The target is general transcription and DNA repair factor IIH subunit TFB5, from Pleosporales.

Target sequence: MVKAIRGSLVKCDASIKAMLVDIDSKNNNEFIIEELDEEHILVKETKINELKARLNEVSMAVTPSSSLANFTQMMRQRLKEPESSDSE

Starting minibinder: PSLADRVLAAMRRRRRGAASASEMVRIIRNIINALTGGKADQLPLEEEEDENMDIIEIDFAEAEKLENN

Backbone model:
Amino acid sequence: MVKAIRGSLVKCDASIKAMLVDIDSKNNNEFIIEELDEEHILVKETKINELKARLNEVSMAVTPSSSLANFTQMMRQRLKEPESSDSE
Amino acid sequence: PSLADRVLAAMRRRRRGAASASEMVRIIRNIINALTGGKADQLPLEEEEDENMDIIEIDFAEAEKLENN
């Protein structure tokens, strides 16, 4: 239901939109008000900054861009690989 | 339907994506003008560009007040 809502209209590539939709689904659909088309979504104003932060976090996990981010990722991988990753 | 619903429906009907945040603002103002009888200039629309996305902040509650006035 759309009542007295403030929202942020977001235009992004289809790839970015897919990431945002995935993040939203993991957070019980609290960010996205409505998907308008393949490149446009309406996001809650109070949640847009948090959504941007989560997108940046996901983007760093896929394509780390600096040594500092790589170092953080290595520490997380070490925690996620307790024994080995030879599961099939 | 609320003003927000009508704005969203009109944006879907266009389907022509904006090339920039400034064009998105222009499109949104045109839709709101049509719905409010030309009062969209009174509605502040804030644009923000990020490397991954263009963002326009819309206050639908303020737009709805403009329509009723």

All structures and outcomes here are predictions from modeled complexes, not measurements.

## Round 1

In the starting binder, Arg12 forms a salt bridge with target Glu34, Met53 touches target Val10, Leu20 and Lys52, and Phe60 meets target Ile5 and Leu42. What do the swaps R12I, M53V and F60M do?

Result: They are predicted to destabilize the complex greatly, leaving no reliable pose. Losing a charge pair while shrinking two hydrophobic side chains is a plausible cause.

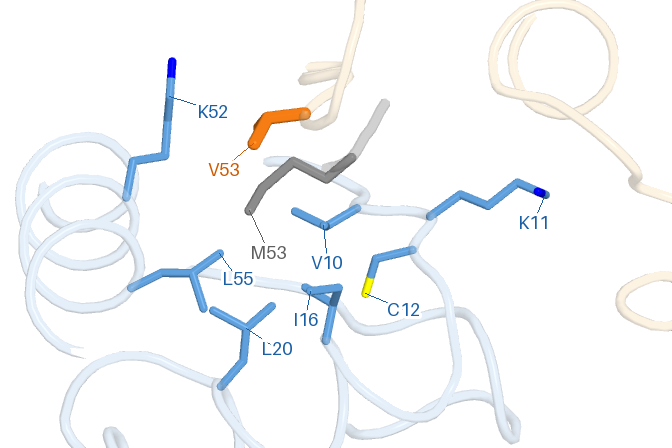
M53V, overlaid on the earlier pose near target Val10, Leu20 and Lys52, with the old side chain gray, the new one orange and target residues blue. These views use one predicted model apiece and draw its polar contacts as dashes; the description keeps to bonds found in a majority of the models.

## Round 2

Binder Arg12 also rests against target Leu36. In the following binder loop, Arg15 has no steady partner and Ala18 grazes target Lys11 and His40. How do R12G, R15K and A18Y fare?

Result: Strong destabilization is predicted, and the binder cannot be placed with confidence. Glycine removes the arginine side chain and may loosen the first helix, though the loop swaps could contribute.

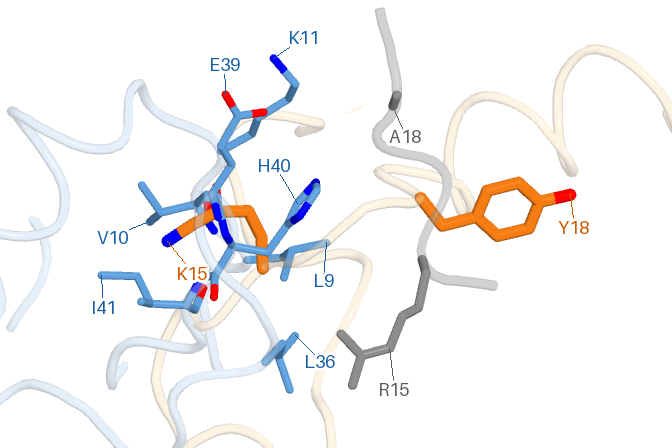
A18Y and R15K on the earlier pose, near target Leu9, Lys11 and His40.

## Round 3

Binder Ala4 touches target Val2, binder Leu8 lies against target Leu36 and Leu42, and binder Glu48 pairs with target Lys52. What follows from A4M, L8I and E48K?

Result: Predicted stability stays about the same, so the starting design is retained. Met4 reaches target Ile33 and Leu42, and Ile8 meets target Glu34 and Leu42. Lys48 has no steady partner, but binder Asp50 takes over the salt bridge, which may offset the charge reversal.

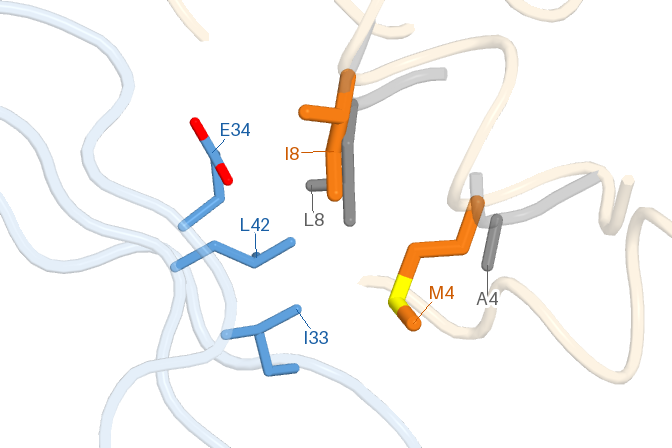
L8I and A4M beside target Ile33, Glu34 and Leu42, with the old binder overlaid on the new pose.

## Round 4

In the binder's second strand, Ile58 forms a backbone hydrogen bond with target Gly7, and Asp59 a salt bridge with target Arg6. What happens with I58F and D59P?

Result: The pair is predicted to destabilize the complex, and no dependable pose emerges. Proline lacks both a negative charge and a backbone NH, so it may disturb the strand pairing as well as the salt bridge.

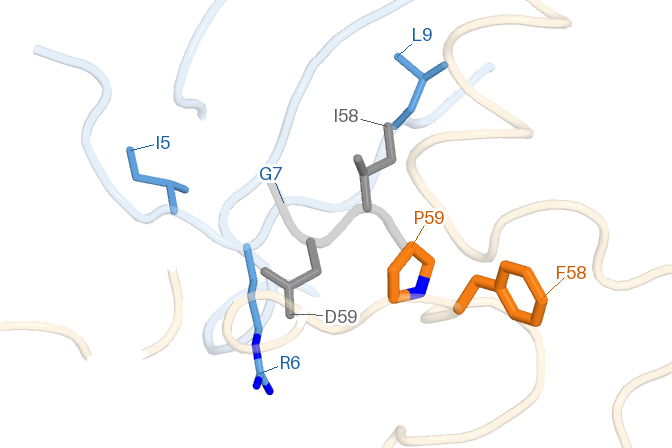
I58F and D59P on the earlier pose, along target Ile5, Arg6, Gly7 and Leu9.

## Round 5

Binder Met24 covers target Leu9 and Lys11, while binder Met53 sits among target Val10, Leu20 and Lys52. What is the effect of M24Y and M53Y?

Result: The tyrosines are predicted to destabilize the complex, with the pose left uncertain. A rigid ring with a polar tip may fit less readily than flexible methionine at one or both sites.

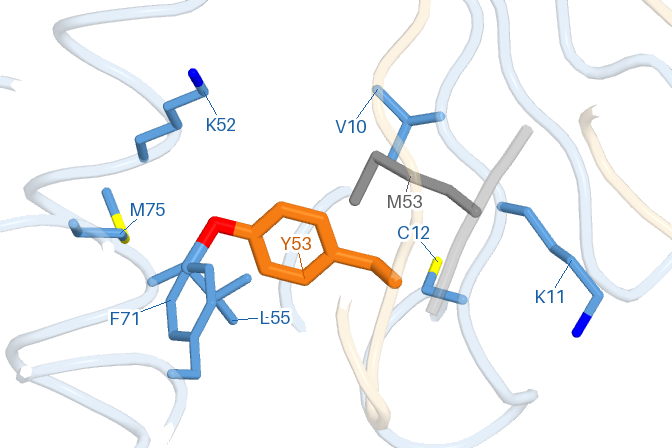
M53Y among target residues including Val10, Cys12, Lys52 and Leu55.

## Round 6

Binder Leu8 contacts target Leu36 and Leu42. Binder Asp54 bonds to the backbone of target Lys11, and binder Glu57 lies near target Glu45. What do L8I, D54I and E57T bring?

Result: They are predicted to stabilize the complex greatly, and this becomes the best design so far. Ile8 adds contact with target Glu34. Ile54 keeps the backbone bond and also leans against target Lys11, while Thr57 hydrogen-bonds to target Ser8 and touches Glu45. Elsewhere, binder Glu46 pairs with target Arg6, and binder Ile55 reaches target Val10.

Threonine probably relieves repulsion between the two glutamates, and beta-branched residues such as isoleucine and threonine suit strands. L8I brings no net gain with its partners in round 3, which points toward the strand swaps without isolating either.

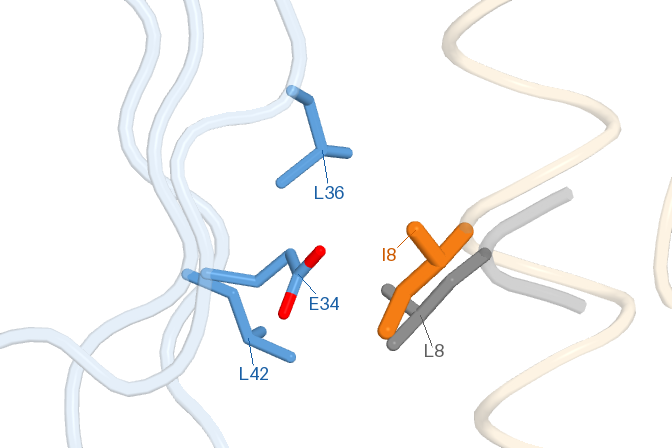
L8I with target Glu34, Leu36 and Leu42.

## Round 7

Binder Ile55 now nestles against target Val10, Ile48 and Lys52. Binder Ala18 and Ile56 make backbone hydrogen bonds to target Lys11 and Leu9, respectively, and binder Ala61 touches target Ala4. How does the complex respond to A18F, I55T, I56V and A61S?

Result: The set is predicted to destabilize it. Phe18 meets target Leu9 and His40, Val56 keeps its backbone bond, and Ser61 gains one to target Ile5. Thr55 touches only target Ser8, so lost hydrophobic packing there is a likely cost.

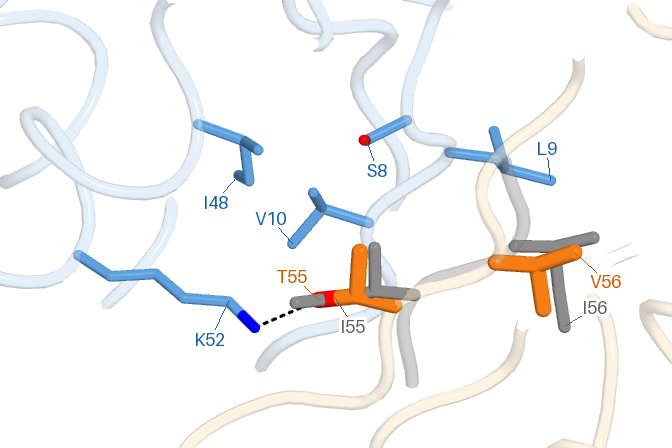
I55T and I56V with target Ser8, Leu9, Val10, Ile48 and Lys52.

## Round 8

Binder Arg14 has no lasting target contact, while binder Ile28, Ile58 and Ala61 meet target Leu9, Gly7 and Ala4, respectively. What comes of R14K, I28F, I58E and A61M?

Result: The prediction is a large destabilization, without a trustworthy pose. Glutamate may be costly to bury along the paired strand, and phenylalanine may crowd target Leu9, but the effects cannot be separated.

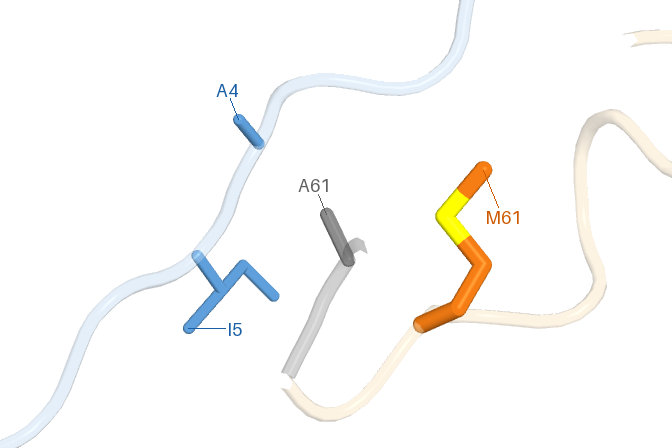
A61M on the earlier pose, beside target Ala4 and Ile5.

## Round 9

Binder Arg12 pairs with target Glu34 and hydrogen-bonds to the target backbone at Glu35 and Leu36. Binder Glu46 pairs with target Arg6, and binder Ile58 bonds to target Gly7. What do R12H, E46K and I58F do?

Result: They are predicted to destabilize the complex sharply. His12 holds only target Leu36, Lys46 merely brushes target Glu45, and Phe58 keeps its backbone bond. Binder Asp59 loses its salt bridge, and binder Phe60 its bond to target Ile5. The loss of charge pairing at target Glu34 and Arg6 probably contributes.

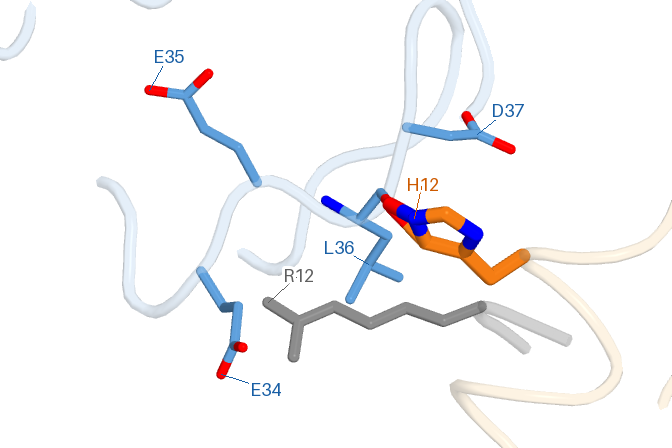
R12H beside target Glu34, Glu35, Leu36 and Asp37.

## Round 10

Binder Glu48 forms a salt bridge with target Lys52, and binder Ile56 and Ile58 pair with the target backbone at Leu9 and Gly7. Where do E48D, I56S and I58A lead?

Result: Severe destabilization is predicted, and the binder's placement is unresolved. Although the isoleucines bond through their backbones, their side chains may keep the strand extended better than serine and alanine can.

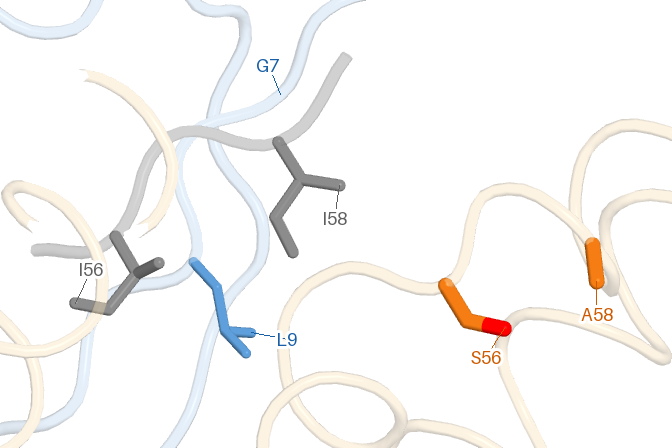
I56S and I58A on the earlier pose, opposite target Gly7 and Leu9.

## Round 11

Binder Asp59 pairs with target Arg6, while binder Phe60 rests on target Leu42 and bonds to the target backbone at Ile5. How do D59Y and F60Q fare?

Result: Together they are predicted to destabilize the complex greatly, with no clear pose. One swap removes a complementary charge and the other puts a polar amide in place of a hydrophobic ring, and either could be responsible.

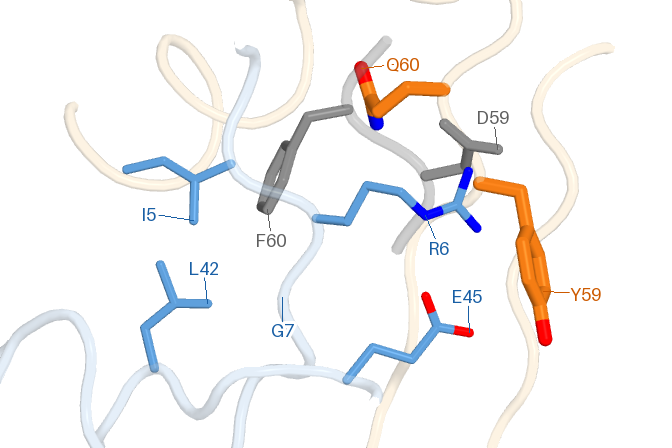
D59Y and F60Q near target Ile5, Arg6, Leu42 and Glu45.

## Round 12

Binder Arg12 engages target Glu34 through Leu36, binder Asn33 has no steady partner, and binder Met53 now touches target Val10 and Cys12. What follows from R12K, N33S and M53F?

Result: The complex is predicted to be about as stable as before, and the swaps are not kept. Lys12 preserves the salt bridge but not the hydrogen bonds to the backbone. Phe53 adds contact with target Ile16 and Lys52, while binder Ile55 loses the latter. Gains and losses may cancel.

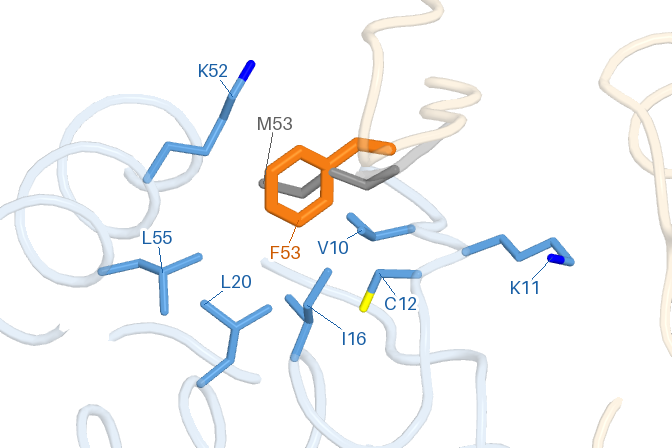
M53F among target residues including Val10, Cys12, Ile16 and Lys52.

## Round 13

Binder Ile54, Ile58 and Phe60 make backbone bonds to target Lys11, Gly7 and Ile5, respectively. What is the effect of I54A, I58E and F60T?

Result: This trio is predicted to destabilize the complex heavily, and no reliable pose is found. Smaller side chains probably give up packing against target Lys11 and Leu42. I58E recurs from round 8, again with other swaps that obscure its share.

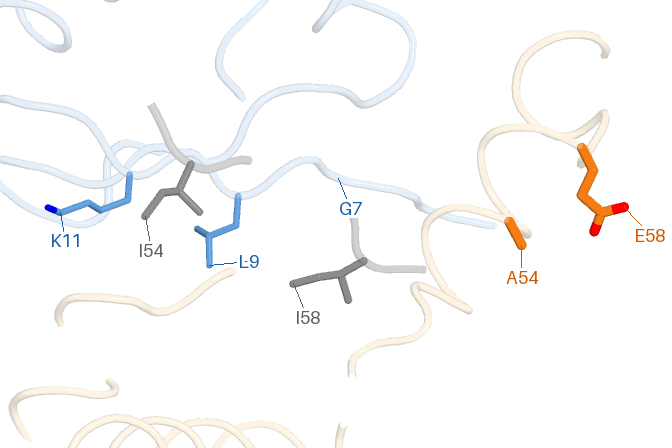
I58E and I54A on the earlier pose, along target Gly7, Leu9 and Lys11.

## Round 14

Binder Ile28 touches target Leu9, binder Glu46 pairs with target Arg6, and binder Ile55 contacts target Val10, Ile48 and Lys52. What happens with I28V, E46W and I55L?

Result: Destabilization is predicted. Val28 scarcely reaches target Leu9, Trp46 finds no steady partner, and Leu55 loses target Lys52. Small packing losses may add to the cost of the missing salt bridge.

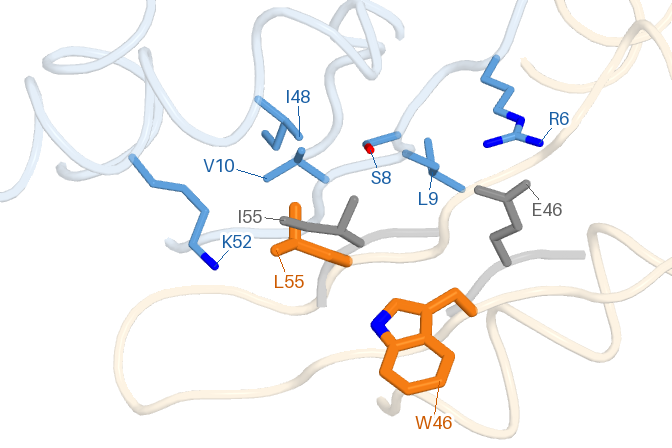
I55L and E46W near target Arg6, Val10, Ile48 and Lys52.

## Round 15

Binder Arg15 and Ser22 lack steady target contacts, binder Ile56 bonds to target Leu9, and binder Ala61 touches target Ala4. What do R15L, S22E, I56V and A61E bring?

Result: They are predicted to stabilize the complex, and all four enter the best design so far. Leu15 settles against target Leu9 and His40, and Glu61 touches target Ile5 and bonds to its backbone. Val56 keeps its bond, and Glu22 has no target partner. The new contacts may outweigh those lost by binder Ile8, Met11 and Ala18, though no single swap can be credited.

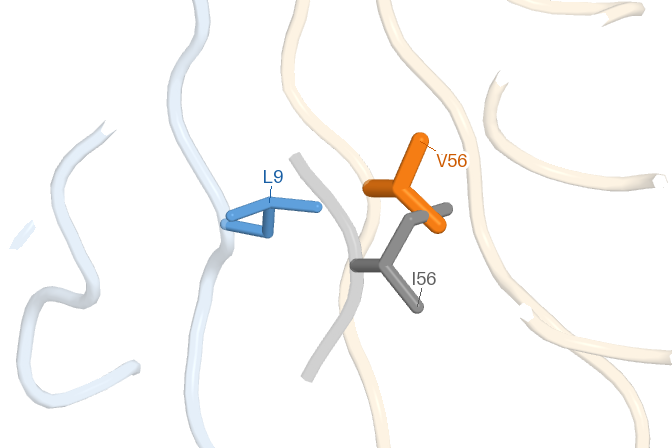
I56V beside target Leu9.

## Round 16

Binder Glu51 sits in a loop without a steady target contact, and binder Val56 pairs with the backbone of target Leu9. How does the complex respond to E51P and V56I?

Result: Its predicted stability is essentially unchanged, and neither swap is carried forward. Pro51 gains no partner and Ile56 makes the same backbone bond, suggesting that either beta-branched residue serves at position 56.

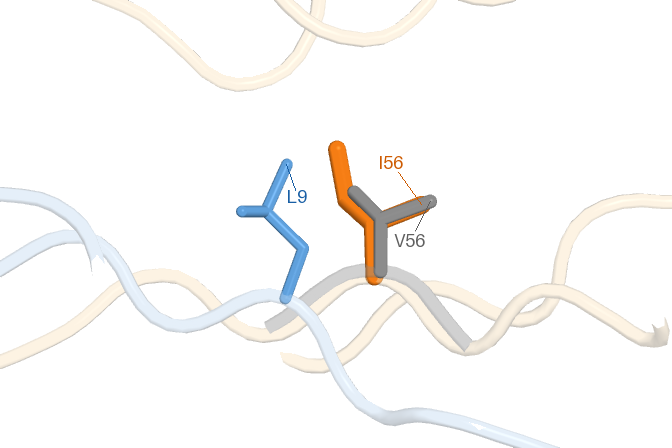
V56I beside target Leu9.

## Round 17

Binder Arg12 and Asp59 form salt bridges with target Glu34 and Arg6. Binder Ile54 lies against target Lys11, and binder Thr57 hydrogen-bonds to target Ser8. What comes of R12K, I54F, T57K and D59H?

Result: A large destabilization is predicted. Lys12 keeps its salt bridge and Phe54 its contacts, but Lys57 and His59 only skim the target. Target Arg6 loses its bridges to binder positions 46 and 59, gaining one to Glu61. Since R12K is tolerated in round 12, the swaps at 57 and 59 are likelier causes.

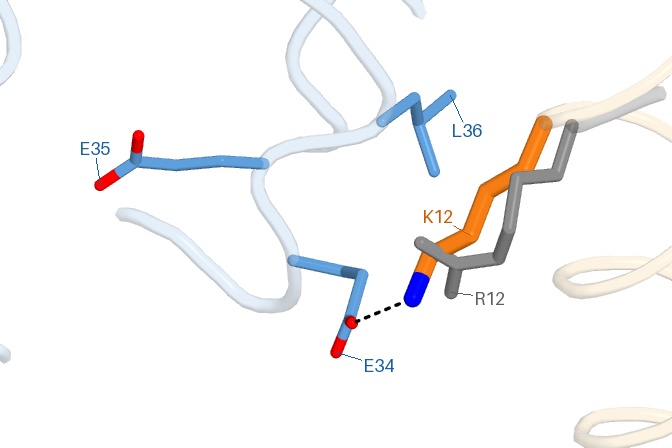
R12K with target Glu34, Glu35 and Leu36.

## Round 18

Glu47, in the binder's first strand, has no lasting target contact, and binder Val56 bonds to target Leu9. What do E47V and V56I do?

Result: The pair is predicted to stabilize the complex and joins the best design so far. Val47 has no target partner and Ile56 keeps the same bond, so contacts do not explain the gain. Round 16 points toward E47V, perhaps because valine favors a strand.

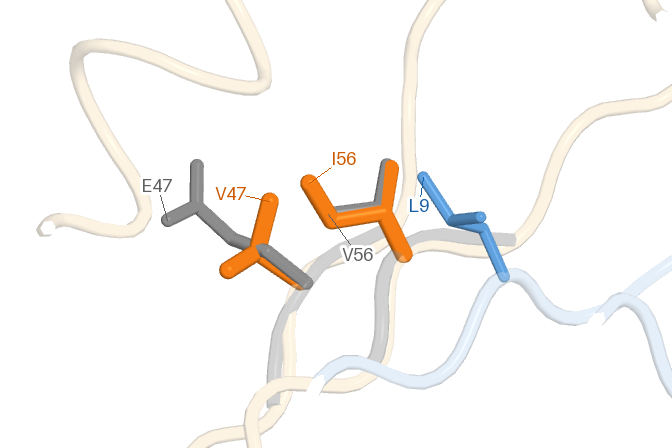
V56I and E47V, with target Leu9.

## Round 19

Binder Arg12 engages target Glu34 through Leu36, binder Ala18 grazes target Lys11, and binder Ile56 bonds to target Leu9. Where do R12K, A18E and I56W lead?

Result: They are predicted to destabilize the complex and are dropped. Lys12 keeps the salt bridge without the bonds to the backbone, and Glu18 has no steady partner. Trp56 covers target Leu9 and Lys11, while binder Met24 and Ile54 lose their packing against that lysine, suggesting that the bulky ring displaces them. Binder Arg16 also loses its bridge to target Glu38.

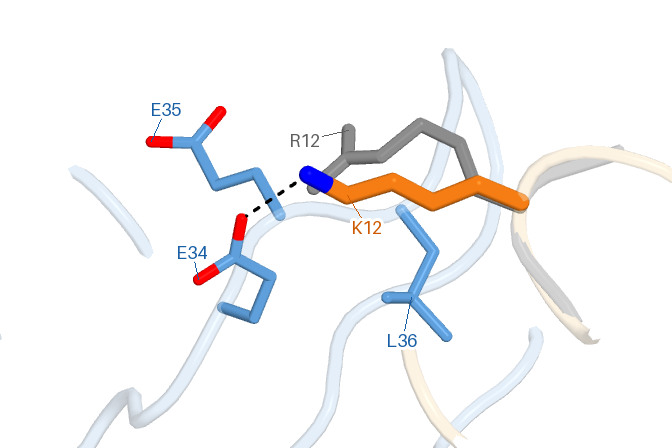
R12K near target Glu34, Glu35 and Leu36.

## What the predictions favor

The best design overall comes from round 18. It differs from the start by L8I, R15L, S22E, E47V, D54I, E57T and A61E, and is predicted to form a far more stable complex.

Final sequence: PSLADRVIAAMRRRLRGAASAEEMVRIIRNIINALTGGKADQLPLEVEEDENMIIITIDFEEAEKLENN

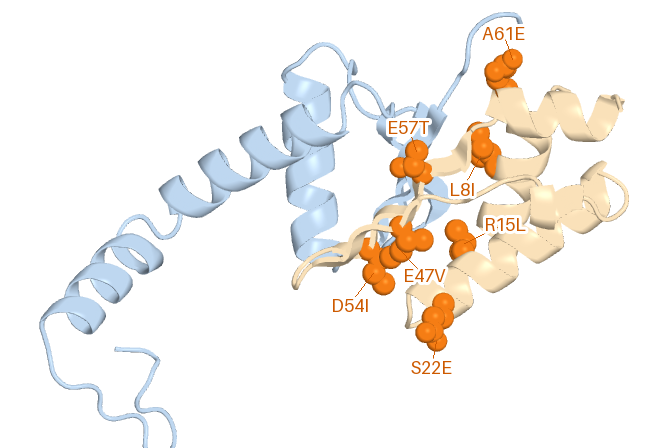
The final complex, with the target pale blue, the binder pale orange and side chains that differ from the start as orange spheres.

The predictions favor a binder whose backbone at positions 54, 56, 58 and 60 pairs with target Lys11, Leu9, Gly7 and Ile5. Beta-branched side chains suit this stretch: isoleucine at 54 and 58, isoleucine or valine at 56, and threonine at 57 beside target Ser8 and Glu45. Hydrophobic packing surrounds it, with binder Ile55 and methionine or phenylalanine at 53 on target Val10, binder Leu15 and Met24 on target Leu9, and binder Ile8 and Phe60 on target Leu42. Complementary charges complete the interface: a positive residue at 12, preferably arginine, for target Glu34, and acidic residues at 46 and 59 for target Arg6.

Because the swaps come in groups, the cautions are inferences. The predictions argue against removing those charge pairs, placing proline in the pairing strand, putting a charge at 57 or 58, using a very bulky residue at 56, or replacing the hydrophobic side chains at 55, 56 and 60 with polar ones.